The starting design is a 69-residue minibinder with three helices, set against a NUDIX domain-containing protein from Verrucomicrobiota. The target sequence may be only one domain of that protein.

Target: MKSAPNHIKFCPSCGDCSIEPQDDVSVLCSTCGFELFFSPATSAAALIEDASGKLLVIKRNKEPSKGAFGLPGGFADPNETLENTLIREVKEEVNLNLVSWSFLGGWPNKYPFKSVIYSVVDTYFTAKVESFDGMDSCQEELQSIHFVDPDKIDPKEWAFPSLQNAIQLYLSQRNRSE

Starting design: SRAEKYRKKAKEAYQQAREKAIEKGKSEKAIEGLKLQYESLKEIAESEDAGLEDLKFFLWMIMLQLQAQ

Folding the sequences together gives this model.
């Protein structure tokens, strides 16, 4: 499985095929000097509690991490703030409207799929919804929505190391405020 | 659909990159390179078991081509 620089075959500036990886995060064209650095992609995901303190989670139907719990969220689009990413992805994935949010933290992750691995920074926000009325999974993602007690979930059940870290921090903050 | 949305956005980004390259007077080789790179990444995104995250990766990589213009 190869990193993103290894999938650049033609220089986007001059078109020559002498563009080569310098490392796992950059390419350089020896013909025209074009250089590109592959910054980590950035995601935002929401920790949304119901009235009993359970978290809204999505159980994955496909690899990677099939059967593990994730949160509603996704990658930022170009020119999008993380908060707008959060609002958009929650609406798209579970059809809920956020009314407030607070930054919890961000952690690195790697997304392997097909022949590509790329580096990401996953960010997490605690968030509140206007209501749960109309909650529904998007028709193109065959995923199930659940409410779980995060205290009772084996850490290995979370889909990503970044999410395990986010849940650990979230629980520690909840315990201090009680 | 979100899949159709990402495919459409990637195609639009490629077309914009091509248009900007033409406006700047880039060579035929540079313009053809954009097309060949787009098709190579599209092939990866349309492979068996490709999902929504593969399409997001495809869009992101094409946006890098556009930014290079």

The binder's first helix faces acidic residues, with Arg2 forming salt bridges to the target's Glu89, Glu92, Glu93 and Glu141. Its second helix follows the target loop from His7 to Asp16. Its third lays Phe57, Met61 and Leu64 on a hydrophobic surface that includes the target's Phe38, Phe113 and Tyr118.

Every structure and binding outcome here is computed rather than measured. Replacements are always in the binder, and each step builds on the running best, initially the starting design.

## Step 1: position 60

Problem: Trp60, in the third helix, grazes the target's Phe38 and Ser39. Does p.Trp60Arg send predicted binding up, down or leave it flat?

Solution: Flat. Arginine rests against the target's Ala41, apparently trading one modest contact for another. Trp60 stays.

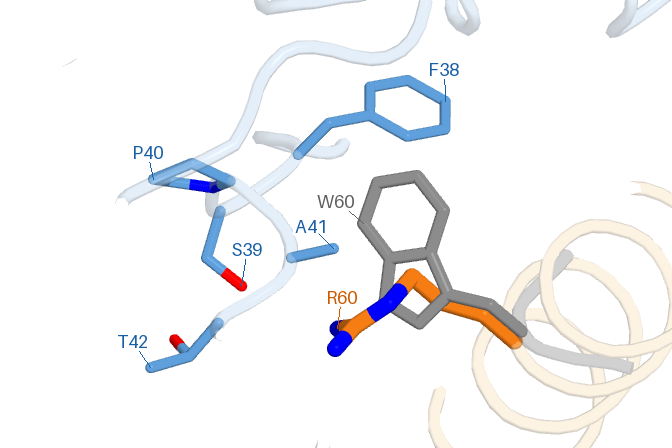
The site of p.Trp60Arg, with the old side chain gray, the new one orange and target residues Phe38 to Thr42 blue. Only one of the repeated predictions is pictured each time, with dashes for its possible hydrogen bonds; some don't hold up in repeat predictions, and the text doesn't count them.

## Step 2: position 29

Problem: Lys29, in the second helix, lies against the target's Gly15 and forms a salt bridge with Asp16. Can p.Lys29Val out-bind the running best in the prediction?

Solution: No, it falls short, and no reliable placement emerges. Valine is short and uncharged, so losing the salt bridge is a likely cause.

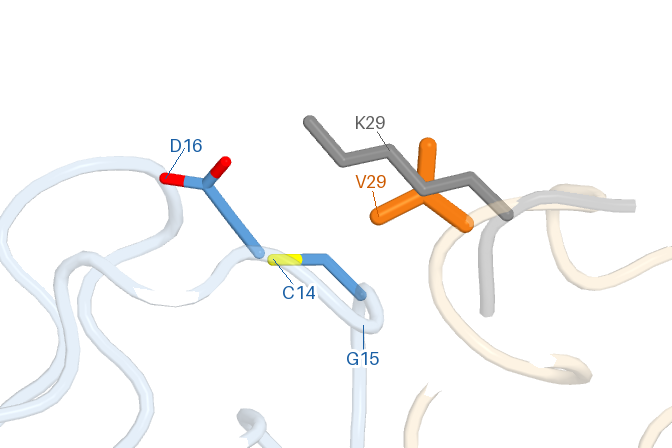
The p.Lys29Val variant laid onto the earlier pose, beside target Cys14, Gly15 and Asp16.

## Step 3: position 50

Problem: Ala50, in a loop, brushes the target's Lys114. How does p.Ala50Leu affect recognition of the target?

Solution: Predicted recognition suffers, and the pose becomes uncertain. So faint a contact explains little, though the loop may accommodate a larger side chain poorly.

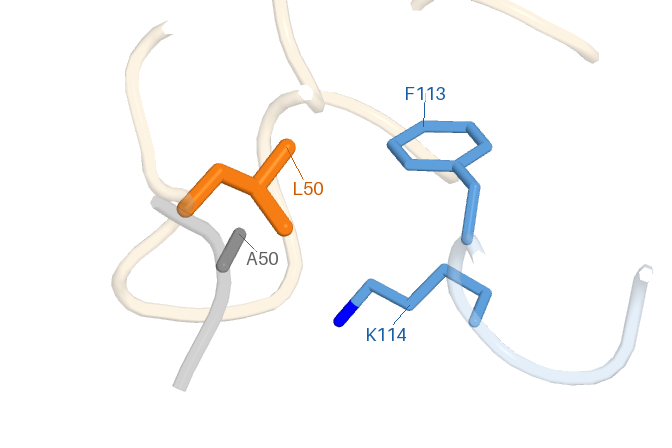
The site of p.Ala50Leu, with target Phe113 and Lys114.

## Step 4: positions 5 and 60

Problem: Lys5, in the first helix, just reaches the target's Glu92, while Trp60 skims Phe38 and Ser39. Is p.Lys5Met with p.Trp60Val likely to harm binding?

Solution: Yes, the predicted harm is large, with no dependable pose. The pair removes a positive charge near an acid and shrinks a bulky side chain, and either could matter.

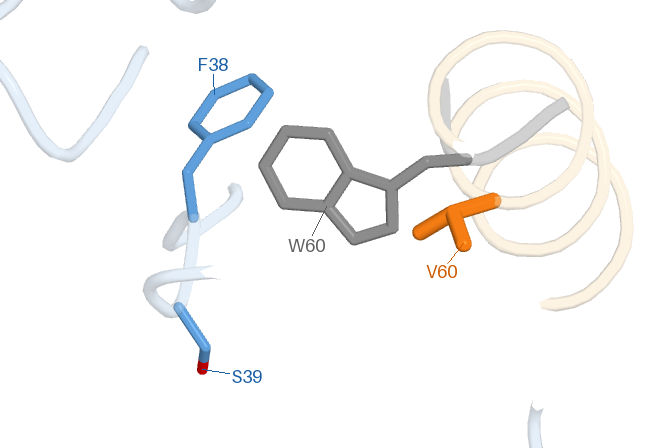
The site of p.Trp60Val, with target Phe38 and Ser39.

## Step 5: position 37

Problem: Gln37, in the second helix, hydrogen-bonds to the backbone of the target's His7, Lys9 and Phe10 and nestles against Ile8 and Phe10. With p.Gln37Lys, is predicted binding up, down or flat?

Solution: Down, sharply, and the binder cannot be placed with confidence. An amide both donates and accepts hydrogen bonds, whereas lysine's side chain only donates, which probably suits this stretch of backbone poorly.

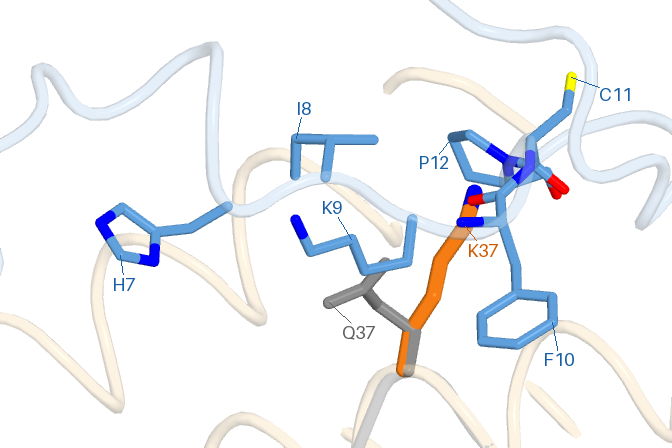
The p.Gln37Lys variant laid onto the earlier pose, beside target His7 to Pro12.

## Step 6: position 52

Problem: Leu52, in the third helix, leans on the target's Glu141. Is p.Leu52Gln predicted to out-bind the running best?

Solution: No, it falls short, without a settled pose. A polar side chain seems reasonable beside glutamate, and the contacts do not explain the loss.

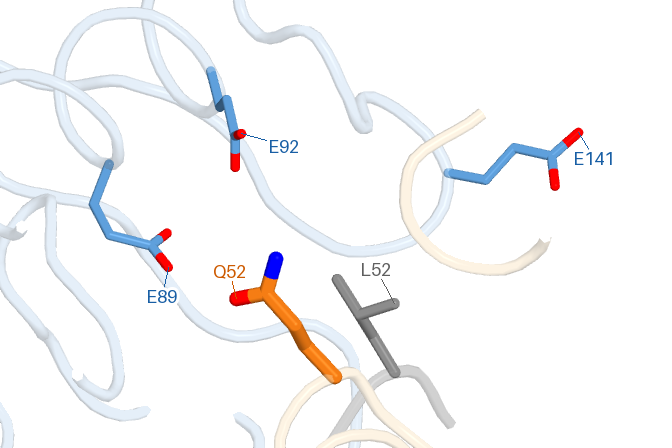
The site of p.Leu52Gln, with target Glu89, Glu92 and Glu141.

## Step 7: position 34

Problem: Leu34, in the second helix, sits against the target's Pro12. What does p.Leu34Val do to recognition?

Solution: Modelled recognition suffers, and the placement is unreliable. Valine is also hydrophobic, but it is shorter and less comfortable in helices, so it may fit the proline less well.

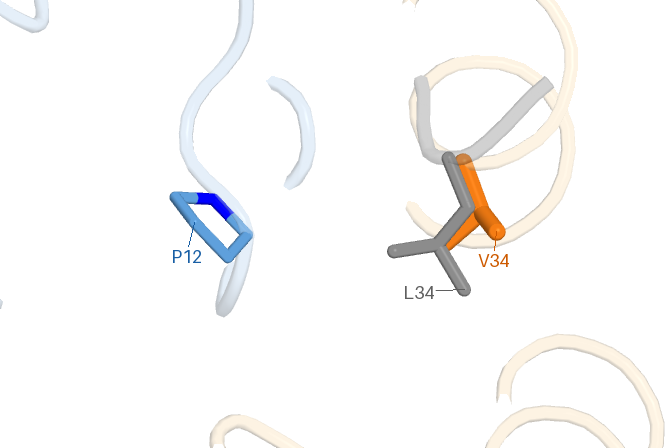
The site of p.Leu34Val, with target Pro12.

## Step 8: positions 36 and 37

Problem: In the second helix, Leu36 rests on the target's Phe10, and Gln37 bonds to the neighboring backbone. Should we expect p.Leu36Asn with p.Gln37Phe to be harmful?

Solution: Yes, harm is predicted, and no convincing pose results. The pair puts a polar group beside an aromatic ring and gives up the amide that held the backbone. Their effects cannot be separated.

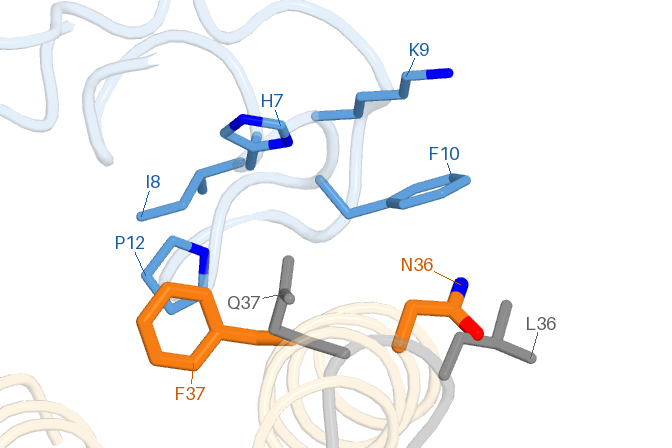
The sites of p.Leu36Asn and p.Gln37Phe, with target His7 to Phe10 and Pro12.

## Step 9: position 29

Problem: Lys29 still pairs with the target's Asp16. Up, down or flat: where does p.Lys29Asn take predicted binding?

Solution: Down, by a wide margin, leaving the pose in doubt. Polar asparagine, like hydrophobic valine, lacks lysine's reach and charge, which suggests that these matter here.

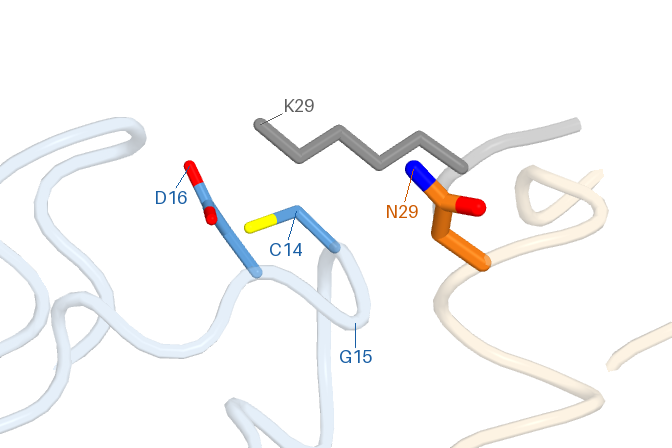
The site of p.Lys29Asn, with target Cys14, Gly15 and Asp16.

## Step 10: position 52

Problem: Leu52 remains in contact with the target's Glu141. Can p.Leu52Ser beat the running best on predicted binding?

Solution: Yes, it can, and it becomes the running best. Serine makes no consistent target contact, but the pose shifts. The binder's Leu55 gains contact with the target's Phe113 and Val116, while its Lys5 nears the like-charged Arg88. Binder Leu34 leaves Pro12, and Lys26 and Lys29 lose some contact with the same target loop. The gain may come from this repositioning, since serine's own contacts do not explain it.

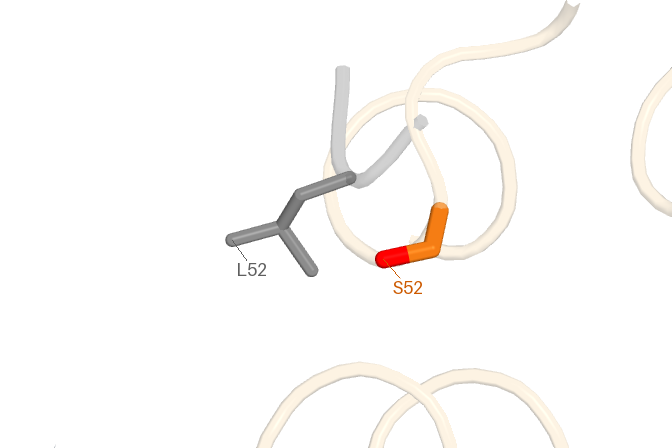
The site of p.Leu52Ser, with the old binder laid onto the new pose and no target residue near enough to draw.

## Step 11: positions 33 and 50

Problem: Gly33, in the second helix, lightly meets the target's Phe10 and Gly15, and loop residue Ala50 now has no regular partner. How does recognition respond to p.Gly33Ala with p.Ala50Leu?

Solution: Predicted recognition suffers greatly, with no trustworthy pose. An added methyl at 33 might crowd the target loop, but Leu50 was unfavorable alone, so the blame cannot be assigned to Ala33.

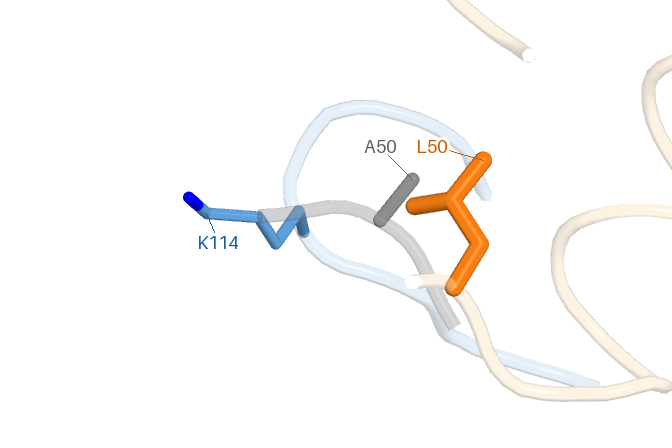
The site of p.Ala50Leu, with the variant laid onto the earlier pose beside target Lys114.

## Step 12: positions 3 and 37

Problem: Ala3, in the first helix, has no lasting target contact, while Gln37 bonds to the backbone of the target's His7, Lys9 and Phe10. Is p.Ala3Lys with p.Gln37Asn likely to hurt binding?

Solution: No, it is predicted to help, and the pair joins Ser52 in the running best. Asn37 keeps the backbone bonds to Lys9 and Phe10 and the packing against Ile8 and Phe10, though not the His7 bond. Lys3 just reaches the target's Glu140.

The pose shifts again. The binder's Ser1 and the backbone of Arg2 hydrogen-bond to Glu140, while its Leu55 and Phe58 lose hydrophobic contacts. Keeping an amide while adding positive charge near an acid plausibly helps, but neither replacement is tested alone.

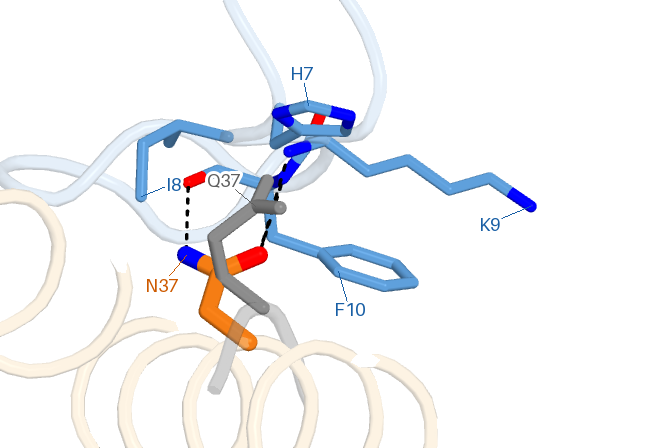
The site of p.Gln37Asn, with target His7 to Phe10.

## Step 13: position 34

Problem: Leu34 is back against the target's Pro12. Does p.Leu34Tyr move predicted binding up, down or not at all?

Solution: Down, steeply, and the binder finds no clear position. Aromatic rings often stack well on proline, but with both smaller valine and larger tyrosine losing, this site seems to favor leucine's size and shape.

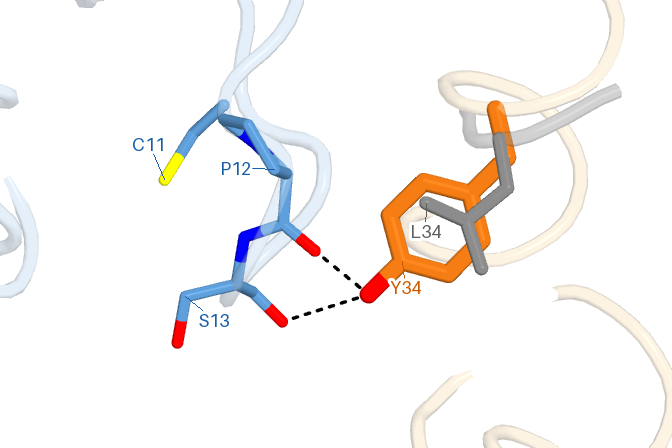
The site of p.Leu34Tyr, with target Cys11, Pro12 and Ser13.

## Step 14: positions 5 and 63

Problem: Lys5 now forms salt bridges with the target's Asp77 and Glu92, close to positive Arg88. Met63, in the third helix, lies on Pro78. Can p.Lys5Leu with p.Met63Ile out-bind the running best?

Solution: No, the prediction is about a tie, and neither is kept. Leu5 has no steady partner, and Ile63 only grazes Pro78. Binder Arg2 picks up Asp77 and contact with Arg88 while releasing Glu89 and Glu93, and Ser1 loses its bond to Glu140. Relief from repulsion by Arg88 may help offset the losses.

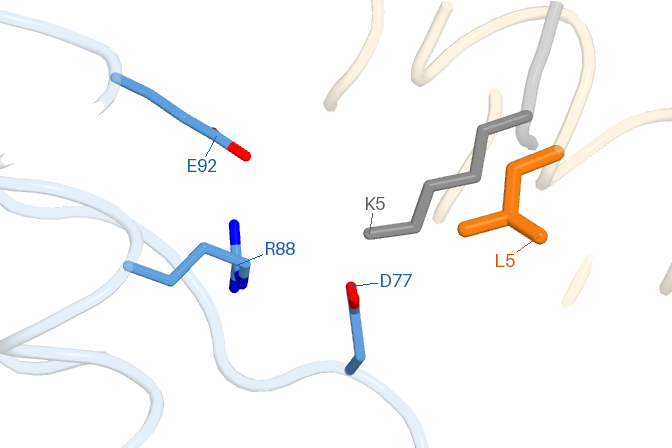
The site of p.Lys5Leu, with target Asp77, Arg88 and Glu92.

## Step 15: positions 56 and 64

Problem: In the third helix, Lys56 lies along the target's Phe75, bonds to its backbone, and pairs with Asp77 and Glu89 near Arg88. Leu64 touches the target's Leu36 and Phe38. How do p.Lys56Glu and p.Leu64Val together affect recognition?

Solution: Recognition is predicted to suffer. Glu56 still touches Phe75 but loses the backbone bond and salt bridges, and it faces like-charged Glu89. Val64 keeps leucine's partners. Charge reversal is the likelier cause, although the pair does not isolate it.

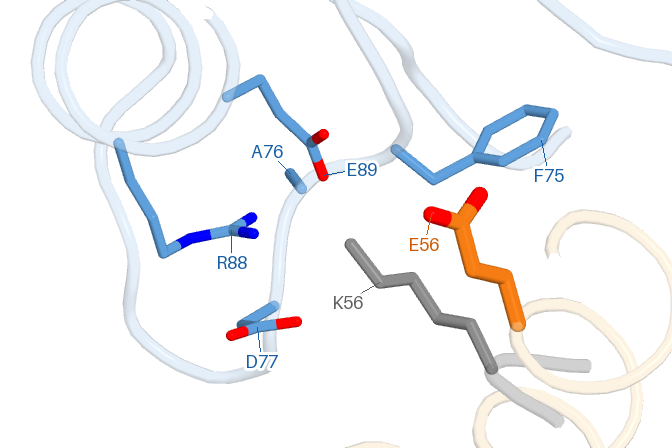
The site of p.Lys56Glu, with target Phe75, Asp77, Arg88 and Glu89.

## Step 16: positions 29 and 30

Problem: Lys29 pairs with the target's Asp16, and neighboring Ala30 touches Cys14. Is p.Lys29Gln with p.Ala30Gly likely to be harmful?

Solution: Yes, severely so in the prediction, and the pose is unresolved. This fits the other losses on removing the charge at 29, but glycine also removes a contacting methyl and may loosen the helix.

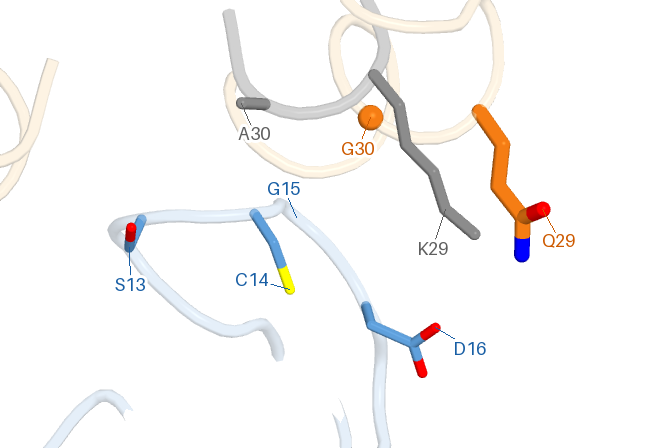
The sites of p.Lys29Gln and p.Ala30Gly, with target Ser13 to Asp16.

## Step 17: position 60

Problem: In the current pose, Trp60 rests on the target's Ala41. Up, down or flat: what does p.Trp60Arg do to predicted binding here?

Solution: Up, and Arg60 enters the running best. It keeps the Ala41 contact and hydrogen-bonds to the target's Ser39 and the backbone of Ser39 and Pro40. The same replacement was neutral in step 1, so the intervening shifts probably brought these acceptors within reach of arginine's donors.

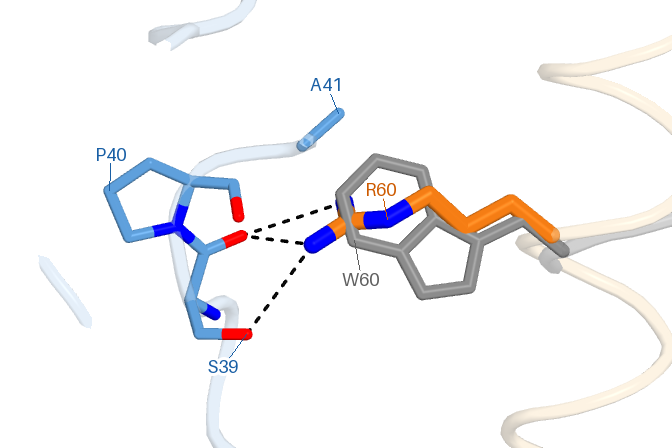
The site of p.Trp60Arg, with target Ser39, Pro40 and Ala41.

## Step 18: position 52

Problem: Ser52 now hydrogen-bonds to the target's Glu141 through both side chain and backbone. Can p.Ser52Ile out-bind the running best?

Solution: No, the two are predicted to be about level, so serine stays. Isoleucine keeps the backbone bond and leans on Glu141, and this packing seems to compensate for the lost hydroxyl.

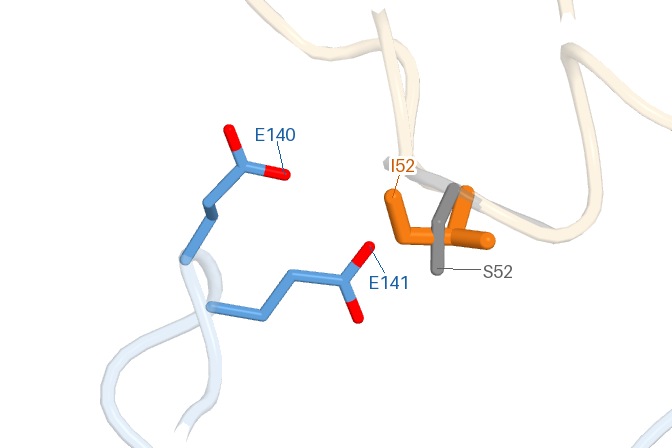
The site of p.Ser52Ile, with target Glu140 and Glu141.

## What this target wants

The best design overall comes from step 17 and carries p.Ala3Lys, p.Gln37Asn, p.Leu52Ser and p.Trp60Arg. It is predicted to bind far better than the start, with a confidently modelled interface.

Final design: SRKEKYRKKAKEAYQQAREKAIEKGKSEKAIEGLKLNYESLKEIAESEDAGSEDLKFFLRMIMLQLQAQ

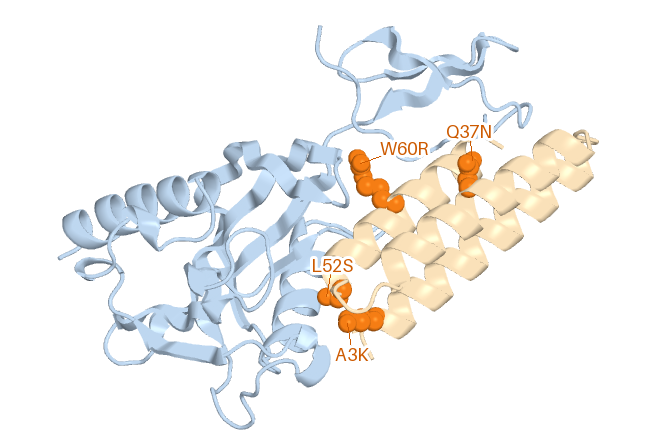
The whole final complex, with the target pale blue, the binder pale orange and side chains that differ from the start as orange spheres.

Along the target's His7 to Asp16 loop, the predictions favor a close fit: lysine at binder position 29 for Asp16, leucine at 34 for Pro12, and an amide at 37 for the backbone. Small residues at 30 and 33 and leucine at 36 are the cautious choices, though these were changed only in pairs.

Facing the target's acidic patch around Glu89, Glu92 and Glu140, the favored design carries positive side chains at 2, 3 and 56, while Lys5 appears more dispensable. In the third helix, Phe57, Met61 and Leu64 cover the target's aromatic surface, although only 64 was varied. Arginine at 60 is favored when it can reach the backbone of Ser39 and Pro40. Position 52 follows no simple polarity rule: serine and isoleucine perform alike in the final pose, yet glutamine fared poorly in the first.

The predictions argue against neutralizing Lys29, resizing Leu34, abandoning the amide at 37, placing leucine at 50 and, less certainly, putting an acid at 56.